# Minibinder substitutions against a Bacillaceae recombinase

The target is a resolvase/invertase-type recombinase catalytic domain-containing protein from Bacillaceae.

Target sequence: MKIGYIREFVQGKWDSQPTEMMNCETVIEEKDDVQGQPLLEELLEKLQPGDVLVVRKLYSLANSTKHLIEICRNLQEKQADLLSIEDSVDTRGDSFFQHLEQIAVFRKEVVGERTKAGLSEAKAKNRAGGRPRKPDRNVQKAIDMYRSKKYSIADITIETGISKTTLYRYLQE

Starting binder: SSEERIARLEKIRERFERIYQEEKEETEEILREVKDSEEYREFREEVEEDFEEFKRLYELFEAVYERLMRKAS

The predicted pose of the binder on its target:
């Protein structure tokens, strides 16, 4: 039912075993002596519906966000669950869905703003014709500083290196 | 109670699904606005890659949610 997994992060440096892992039927111990995690791959293949993979932390299991998502999808295909003890992550619990929703909100706020800024730069290059292929990031920073009304023209020029004449030319567009 | 838990989870799913659909539509609009030319290739690839990563997260959420709700029904 519950299967623990720990691994050696670097030579001689093993993951610790939380007390809660003593309730596992077995604990798989992955040595850092071959490329990848072959014991983990074998474990994932053998999982049965209702099994719970138990780790100390998400880092004990996966090397990246992409790797973690792949493992979680594999668990779902096997109808198994993940418990990460010190992270308080349990795919059987309500908080898992709340955590994923908050990551979605975060991604929308950060990535959406970057995408809109990049589109504005692409459109500026397309409209400009014989100008440099993308506007200087300092020009956009200067425009933002000016419109905030928190900075003098001198402050903007010093911070960004953009001349007063150049700034006013972009503001008139 | 079990009914209160199901209601909370349904609200979380509804909010995440709304975020996903909004981001999908915004991504499609951005890609329509950008010309299909070499000058925009890197920008288009970045936009597409960012959305594909988000789509994988959404698909995981839905897979876990659907499995949980089958057990509850």
């Amino acid at each position: 039912m519950k299967i623990g997994y720990i691994r050696e992060f670097v030579q001689g440096k093993w993951d610790s075993q939380p007390t809660e892992m003593m309730n596992c039927e077995t604990v798989i111990e992955e040595k850092d002596d071959v490329q990848g995690q072959p014991l983990l791959e074998e474990l994932l293949e053998k999982l049965q519906p209702g099994d719970v993979l138990v780790v100390r932390k998400l880092y004990s299991l996966a090397n990246s966000t992409k790797h973690l998502i792949e493992i979680c999808r594999n668990l779902q295909e096997k109808q198994a669950d993940l418990l990460s003890i010190e992270d308080s992550v349990d795919t059987r619990g309500d908080s898992f869905f709340q955590h994923l929703e908050q990551i979605a909100v975060f991604r929308k706020e950060v990535v959406g703003e970057r995408t809109k800024a990049g589109l504005s730069e692409a459109k500026a290059k397309n409209r400009a014709g014989g100008r440099p292929r993308k506007p200087d990031r300092n020009v956009q920073k200067a425009i933002d500083m000016y419109r905030s009304k928190k900075y003098s023209i001198a402050d903007i020029t010093i911070e960004t290196g953009i001349s007063k004449t150049t700034l006013y030319r972009y503001l008139q567009e | 109670s079990s009914e209160e838990r199901i209601a909370r989870l349904e609200k979380i799913r509804e909010r995440f699904e709304r975020i996903y659909q909004e981001e999908k539509e915004e991504t499609e609009e951005i890609l329509r606005e950008v010309k299909d030319s070499e000058e925009y290739r890197e920008f288009r690839e970045e936009v597409e890659e960012d959305f594909e990563e988000f789509k994988r997260l959404y698909e995981l959420f839905e897979a876990v949610y659907e499995r949980l709700m089958r057990k509850a029904s």

All structures here are modeled, and every effect on binding is a computed estimate that no experiment has tested.

## The nonpolar faces of the binder's helices

In step 1, L9N+F16N+F54L+E59Q is predicted to render the binder less sticky toward the target. In the parent, meaning the best design so far, L9 rests against target D94 and F97, F16 against target L100 and A104, and F54 against target A104 and R107. Binder E59 only grazes target R73. The variant cannot be placed reliably. Asparagine probably suits the nonpolar contacts poorly, but no single substitution can be blamed. The parent stays.

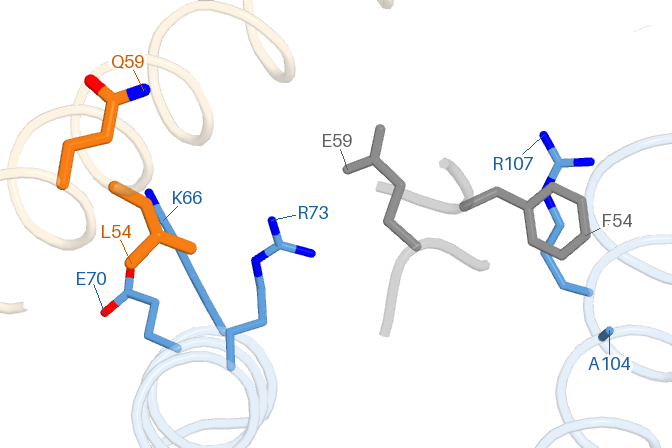
F54L and E59Q overlaid on the parent's pose near target R73, A104 and R107, with old side chains gray, new ones orange and target residues blue. Throughout, dashed lines are the polar contacts of just the one model drawn; some don't hold up in repeat predictions, and the text doesn't count them.

With L60W in place in step 2, the binder is expected to bind worse. The leucine sits against target C72 and R73, and the tryptophan variant has no dependable pose. Its large ring may not fit there, and L60 remains.

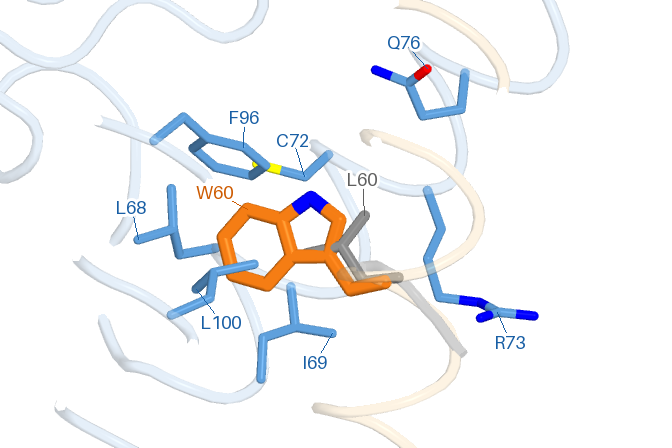
L60W overlaid on the parent's pose near target I69, C72, R73 and L100.

Step 3 examines E26Q+F43L. Predicted binding is essentially unaffected. Binder E26 has no stable partner, and Q26 just brushes target K116. Binder F43 lies on target G118 and L119, which the smaller leucine hardly reaches. Packing gained elsewhere, including binder L57 on target I69, may compensate. Neither substitution is kept.

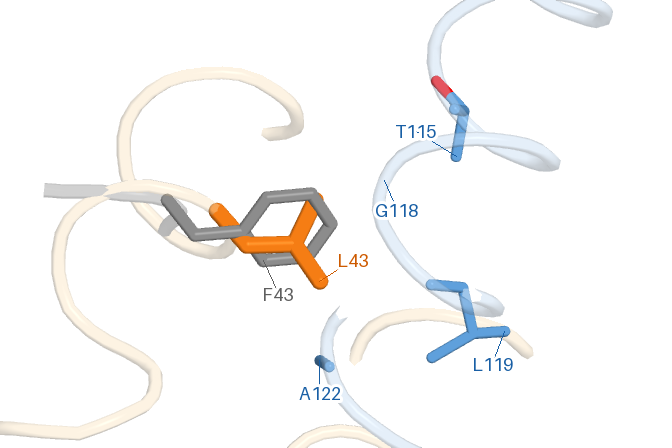
F43L beside target T115, G118, L119 and A122.

## The middle of helix 2 and the neighboring helix

With Y58R in step 4, the model suggests the binder may well bind more avidly, and this becomes the parent. Neither side chain holds a target contact, so there is no direct explanation. Elsewhere, binder I19 gains target V105, L57 moves from target I103 to I69, and binder R56 comes close to the like-charged target K66.

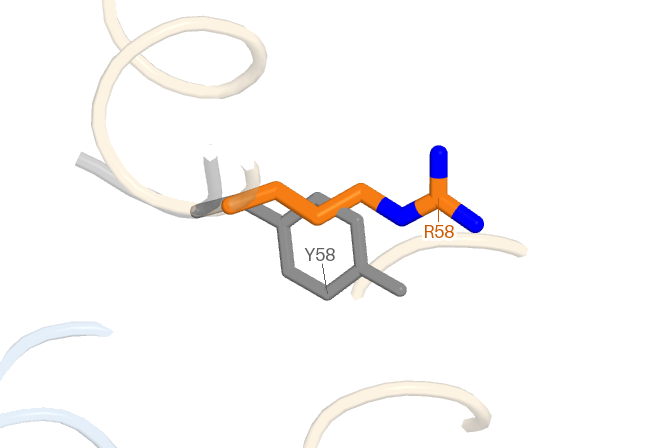
Y58R, with no target residue close enough to draw.

What happens to predicted binding with L57W+L60W in step 5 is that it drops sharply. Both leucines touch target I69, and L60 also meets target C72, R73 and L100. No trustworthy pose emerges with the tryptophans, which plausibly overcrowd this patch. The pair is discarded.

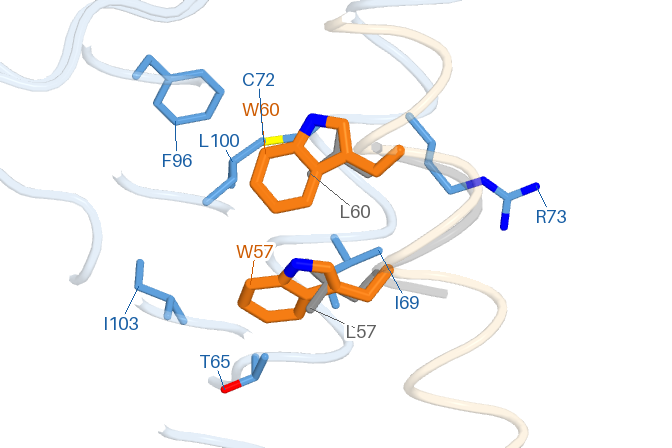
L57W and L60W among target I69, C72, R73, L100 and I103.

In step 6, E26M+R56M makes the modeled binder stickier, and both carry forward. Position 26 trades a salt bridge with target K108 for packing on target G112, where the lack of a side chain leaves room for methionine. Position 56 sheds its positive charge near target K66 and now leans on target I69. Less repulsion and more nonpolar contact could both contribute.

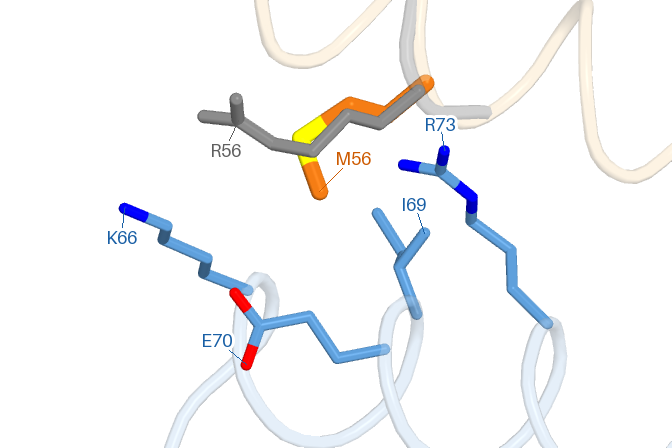
R56M near target K66, I69 and E70, with the parent overlaid on the new pose.

With L9I+S37N+E59D in place in step 7, the binder is predicted to bind better, giving a new parent. Binder I9 keeps the leucine's contact with target F97 but not with target D94. Loop position 37 has no regular partner either way, and the shorter D59 gives up a salt bridge to target R73. These changes hardly explain the gain, although binder E29 newly reaches target L119 and K123.

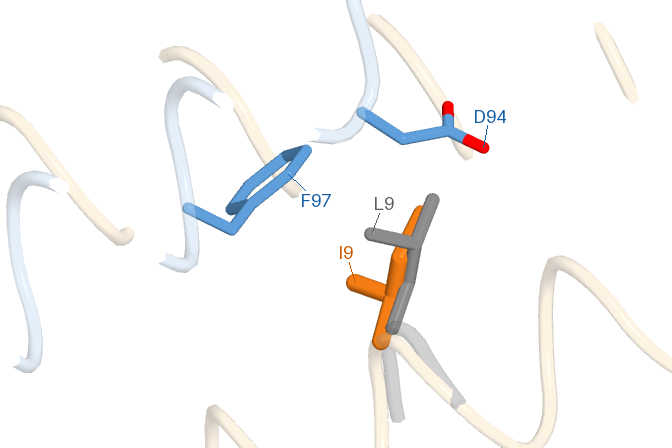
L9I beside target D94 and F97.

Step 8 examines E22D+Y40F+E53V+L60N. Computed binding is greatly diminished, and the set is dropped. In the parent, E22 and E53 form salt bridges with target K108 and R107 respectively, Y40 touches target K125, and L60 nestles against target I69, C72 and R73. The variant's placement is uncertain. Disturbed charge pairs or a polar side chain in the leucine's patch could be responsible.

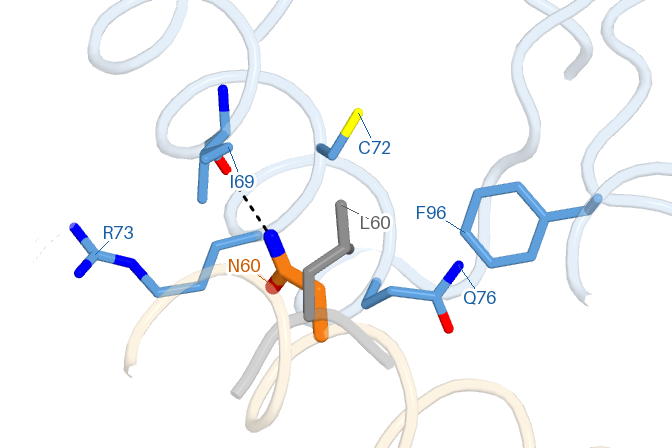
L60N among target I69, C72, R73, Q76 and F96.

With E23D+E46D+V64E in step 9, the binder is expected to bind far less avidly, so the parent stands. Binder D23 preserves the salt bridge to target R107, while D46 loses the one to target R114. Binder E64 meets target Q76, F96 and F97 just as valine does, but brings a charge against two aromatic rings. That is a likely cost, though it is not tested alone.

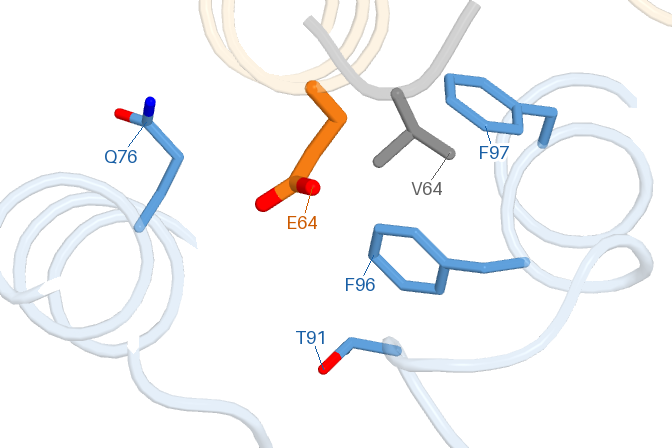
V64E near target Q76, T91, F96 and F97.

With M56K in step 10, predicted binding goes down steeply. Methionine spans target K66, I69 and E70, whereas lysine merely skims target I69, and binder L57 loses that residue too. Restoring a positive charge near target K66 probably compounds the poorer packing. M56 stays.

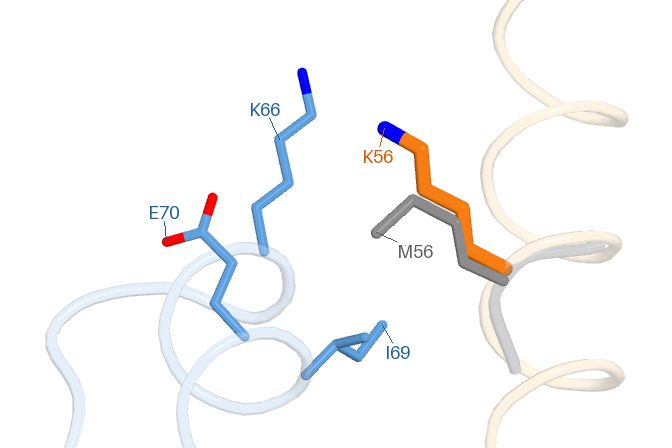
M56K beside target K66, I69 and E70.

## Helix 2 and the connecting loop

In step 11, E42D leaves the modeled binder about as sticky as before. Neither acid makes a lasting target contact, so shortening the side chain presumably matters little. It is not adopted.

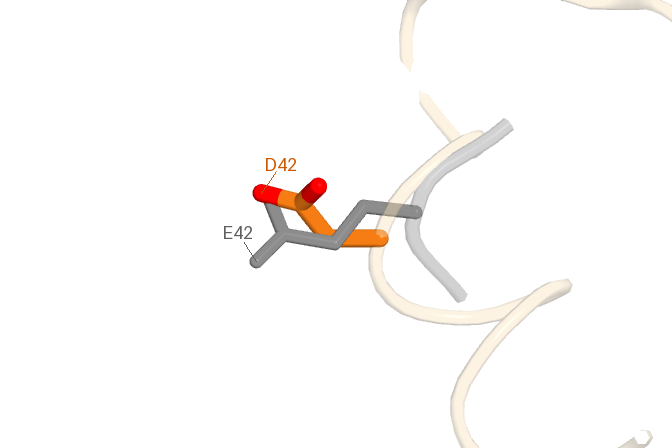
E42D, with no target residue near enough to show.

With M56H in place in step 12, the binder is predicted to bind much worse, and methionine is retained. Histidine keeps target I69 but loses target K66 and E70. Since histidine is usually neutral, charge alone seems not to explain this position. Methionine's flexible, nonpolar reach probably matters too.

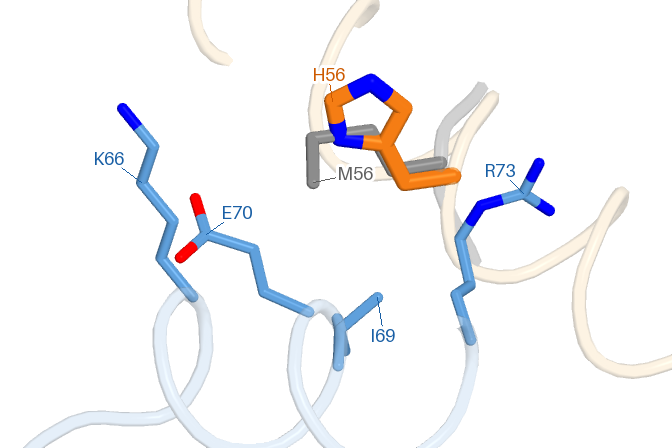
M56H beside target K66, I69, E70 and R73.

Step 13 examines E39I+Y40F+D59Q+A63H. Predicted binding is strongly diminished, and none is kept. Position 39 remains without a steady partner, and the ring at 40 moves from target K125 to A122. Position 59 still grazes target R73, and 63 still touches target Q76. These contacts explain little, though binder E29 also loses target L119 and K123.

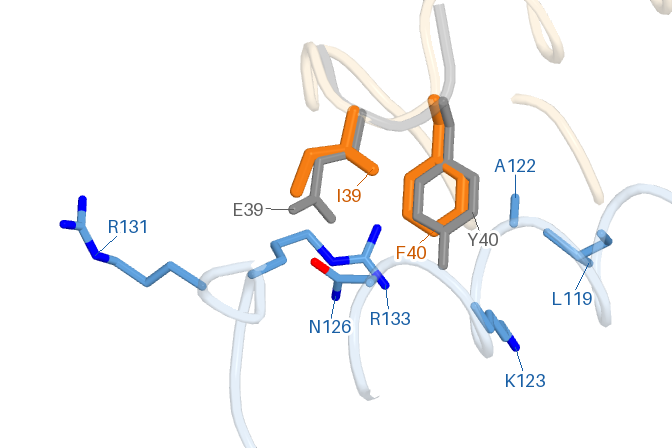
Y40F and E39I near target A122, K123 and N126, with the parent overlaid on the new pose.

## The middle of helix 1 and the length of helix 2

With E23V in step 14, the model suggests the binder may well bind more avidly, and valine is adopted. A salt bridge to target R107 gives way to packing on target K108, while binder M26 shifts onto target V111. The lysine's hydrocarbon stem may be the more useful partner here, especially as binder E53 already pairs with target R107.

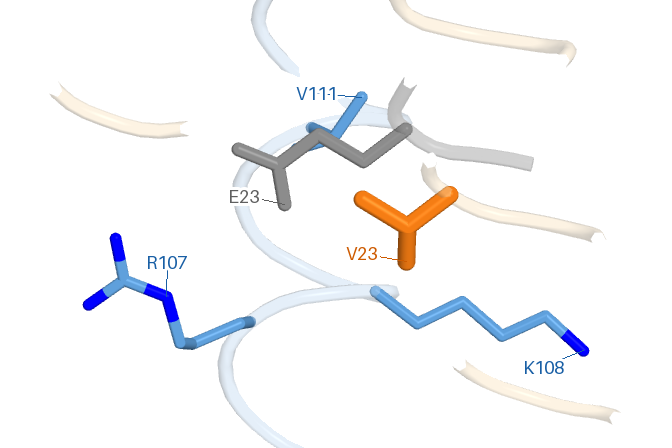
E23V beside target R107, K108 and V111.

What happens to predicted binding with E46Q+F54A+A63E+L68K in step 15 is that it goes up, and all four are kept. Position 63 exchanges contact with target Q76 for a salt bridge to target R73. Binder K68 retains the leucine's packing on target F97, adding a salt bridge to target D81 and hydrogen bonds to the backbone of target T91 and R92. Position 46 remains marginal at target R114, and A54 gives up most of the phenylalanine's contact with target A104 and R107. The new polar bonds may outweigh that loss, but the pose also shifts, so credit is uncertain.

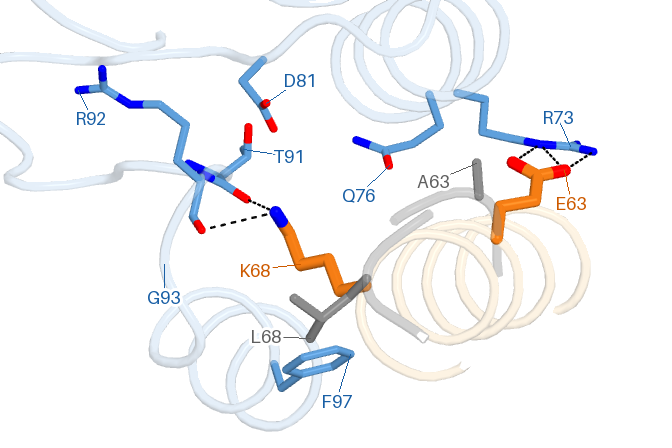
L68K and A63E near target R73, D81, T91, R92 and F97.

In step 16, V23Y+E53T+L57F+E63W renders the modeled binder far less sticky and is rejected. Binder Y23 still touches target K108, and F57 spreads onto target T65, L100 and R107. However, binder T53 and W63 cannot keep the salt bridges to target R107 and R73, and binder D59 also lets go of target R73. Added aromatic bulk apparently fails to replace those charge pairs.

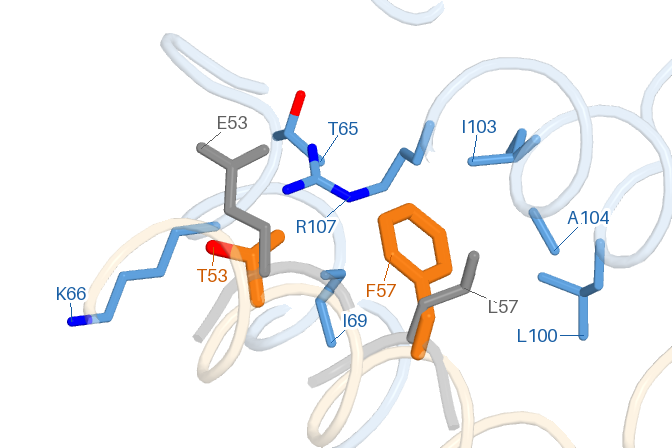
L57F and E53T among target K66, I69, L100, I103 and R107.

With V64A in place in step 17, the binder is expected to bind about the same, and valine stays. Alanine loses target Q76 but keeps target F96 and F97, while binder K68 switches from target D81 to D94. A small nonpolar side chain seems sufficient.

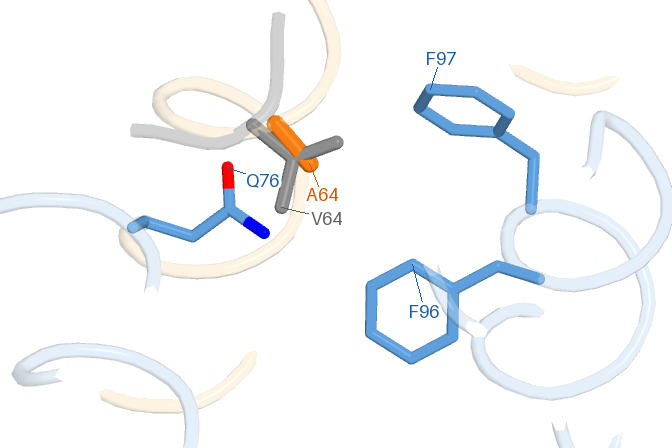
V64A beside target Q76, F96 and F97.

Step 18 examines E42D on the current parent. Computed binding is again largely unaffected, with neither side chain steadily engaging the target. E42 remains.

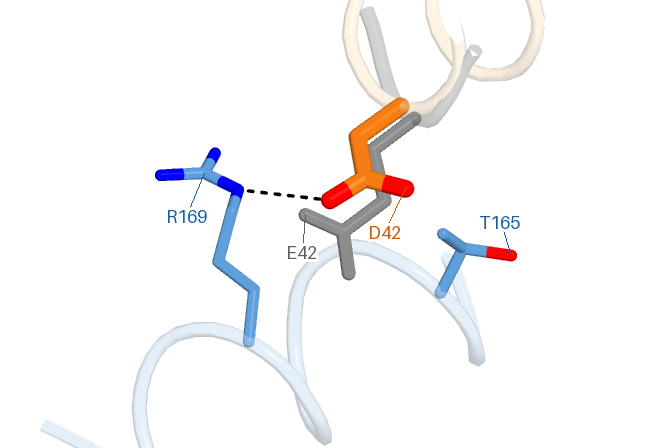
E42D near target T165 and R169, with the parent overlaid on the new pose.

## The interface as a whole

The best design comes from step 15. It carries L9I+E23V+E26M+S37N+E46Q+F54A+R56M+Y58R+E59D+A63E+L68K, has a confidently modeled interface, and is predicted to bind far better than the start.

Final binder: SSEERIARIEKIRERFERIYQEVKEMTEEILREVKDNEEYREFREQVEEDFEEAKMLRDLFEEVYERKMRKAS

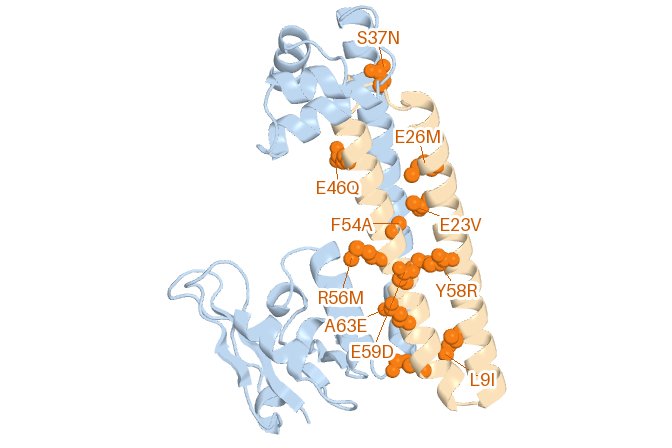
The final complex, with the target pale blue, the binder pale orange and side chains that differ from the start as orange spheres.

The predictions favor a nonpolar core of well-sized side chains. Binder M56, L57 and L60 surround target I69. The single substitutions give the clearest guidance: methionine over lysine or histidine at 56, leucine over tryptophan at 60, valine over glutamate at 23, and either valine or alanine at 64. Binder I9, I12, F16, F61 and Y65 cover the patch around target F97 and L100, while binder M26, I30 and F43 follow the target helix from G112 to L119, though none of these is tested alone.

Around that core, the favored models match charges. Binder E53 pairs with target R107, binder D59 and E63 with target R73, and binder K68 with target D81. The predictions argue against a positive charge at 56 and oversized rings near target I69. More tentatively, since the evidence comes from combined substitutions, they disfavor asparagine at 9, 16 or 60, an acid at 64, and removing the acids at 53 and 63.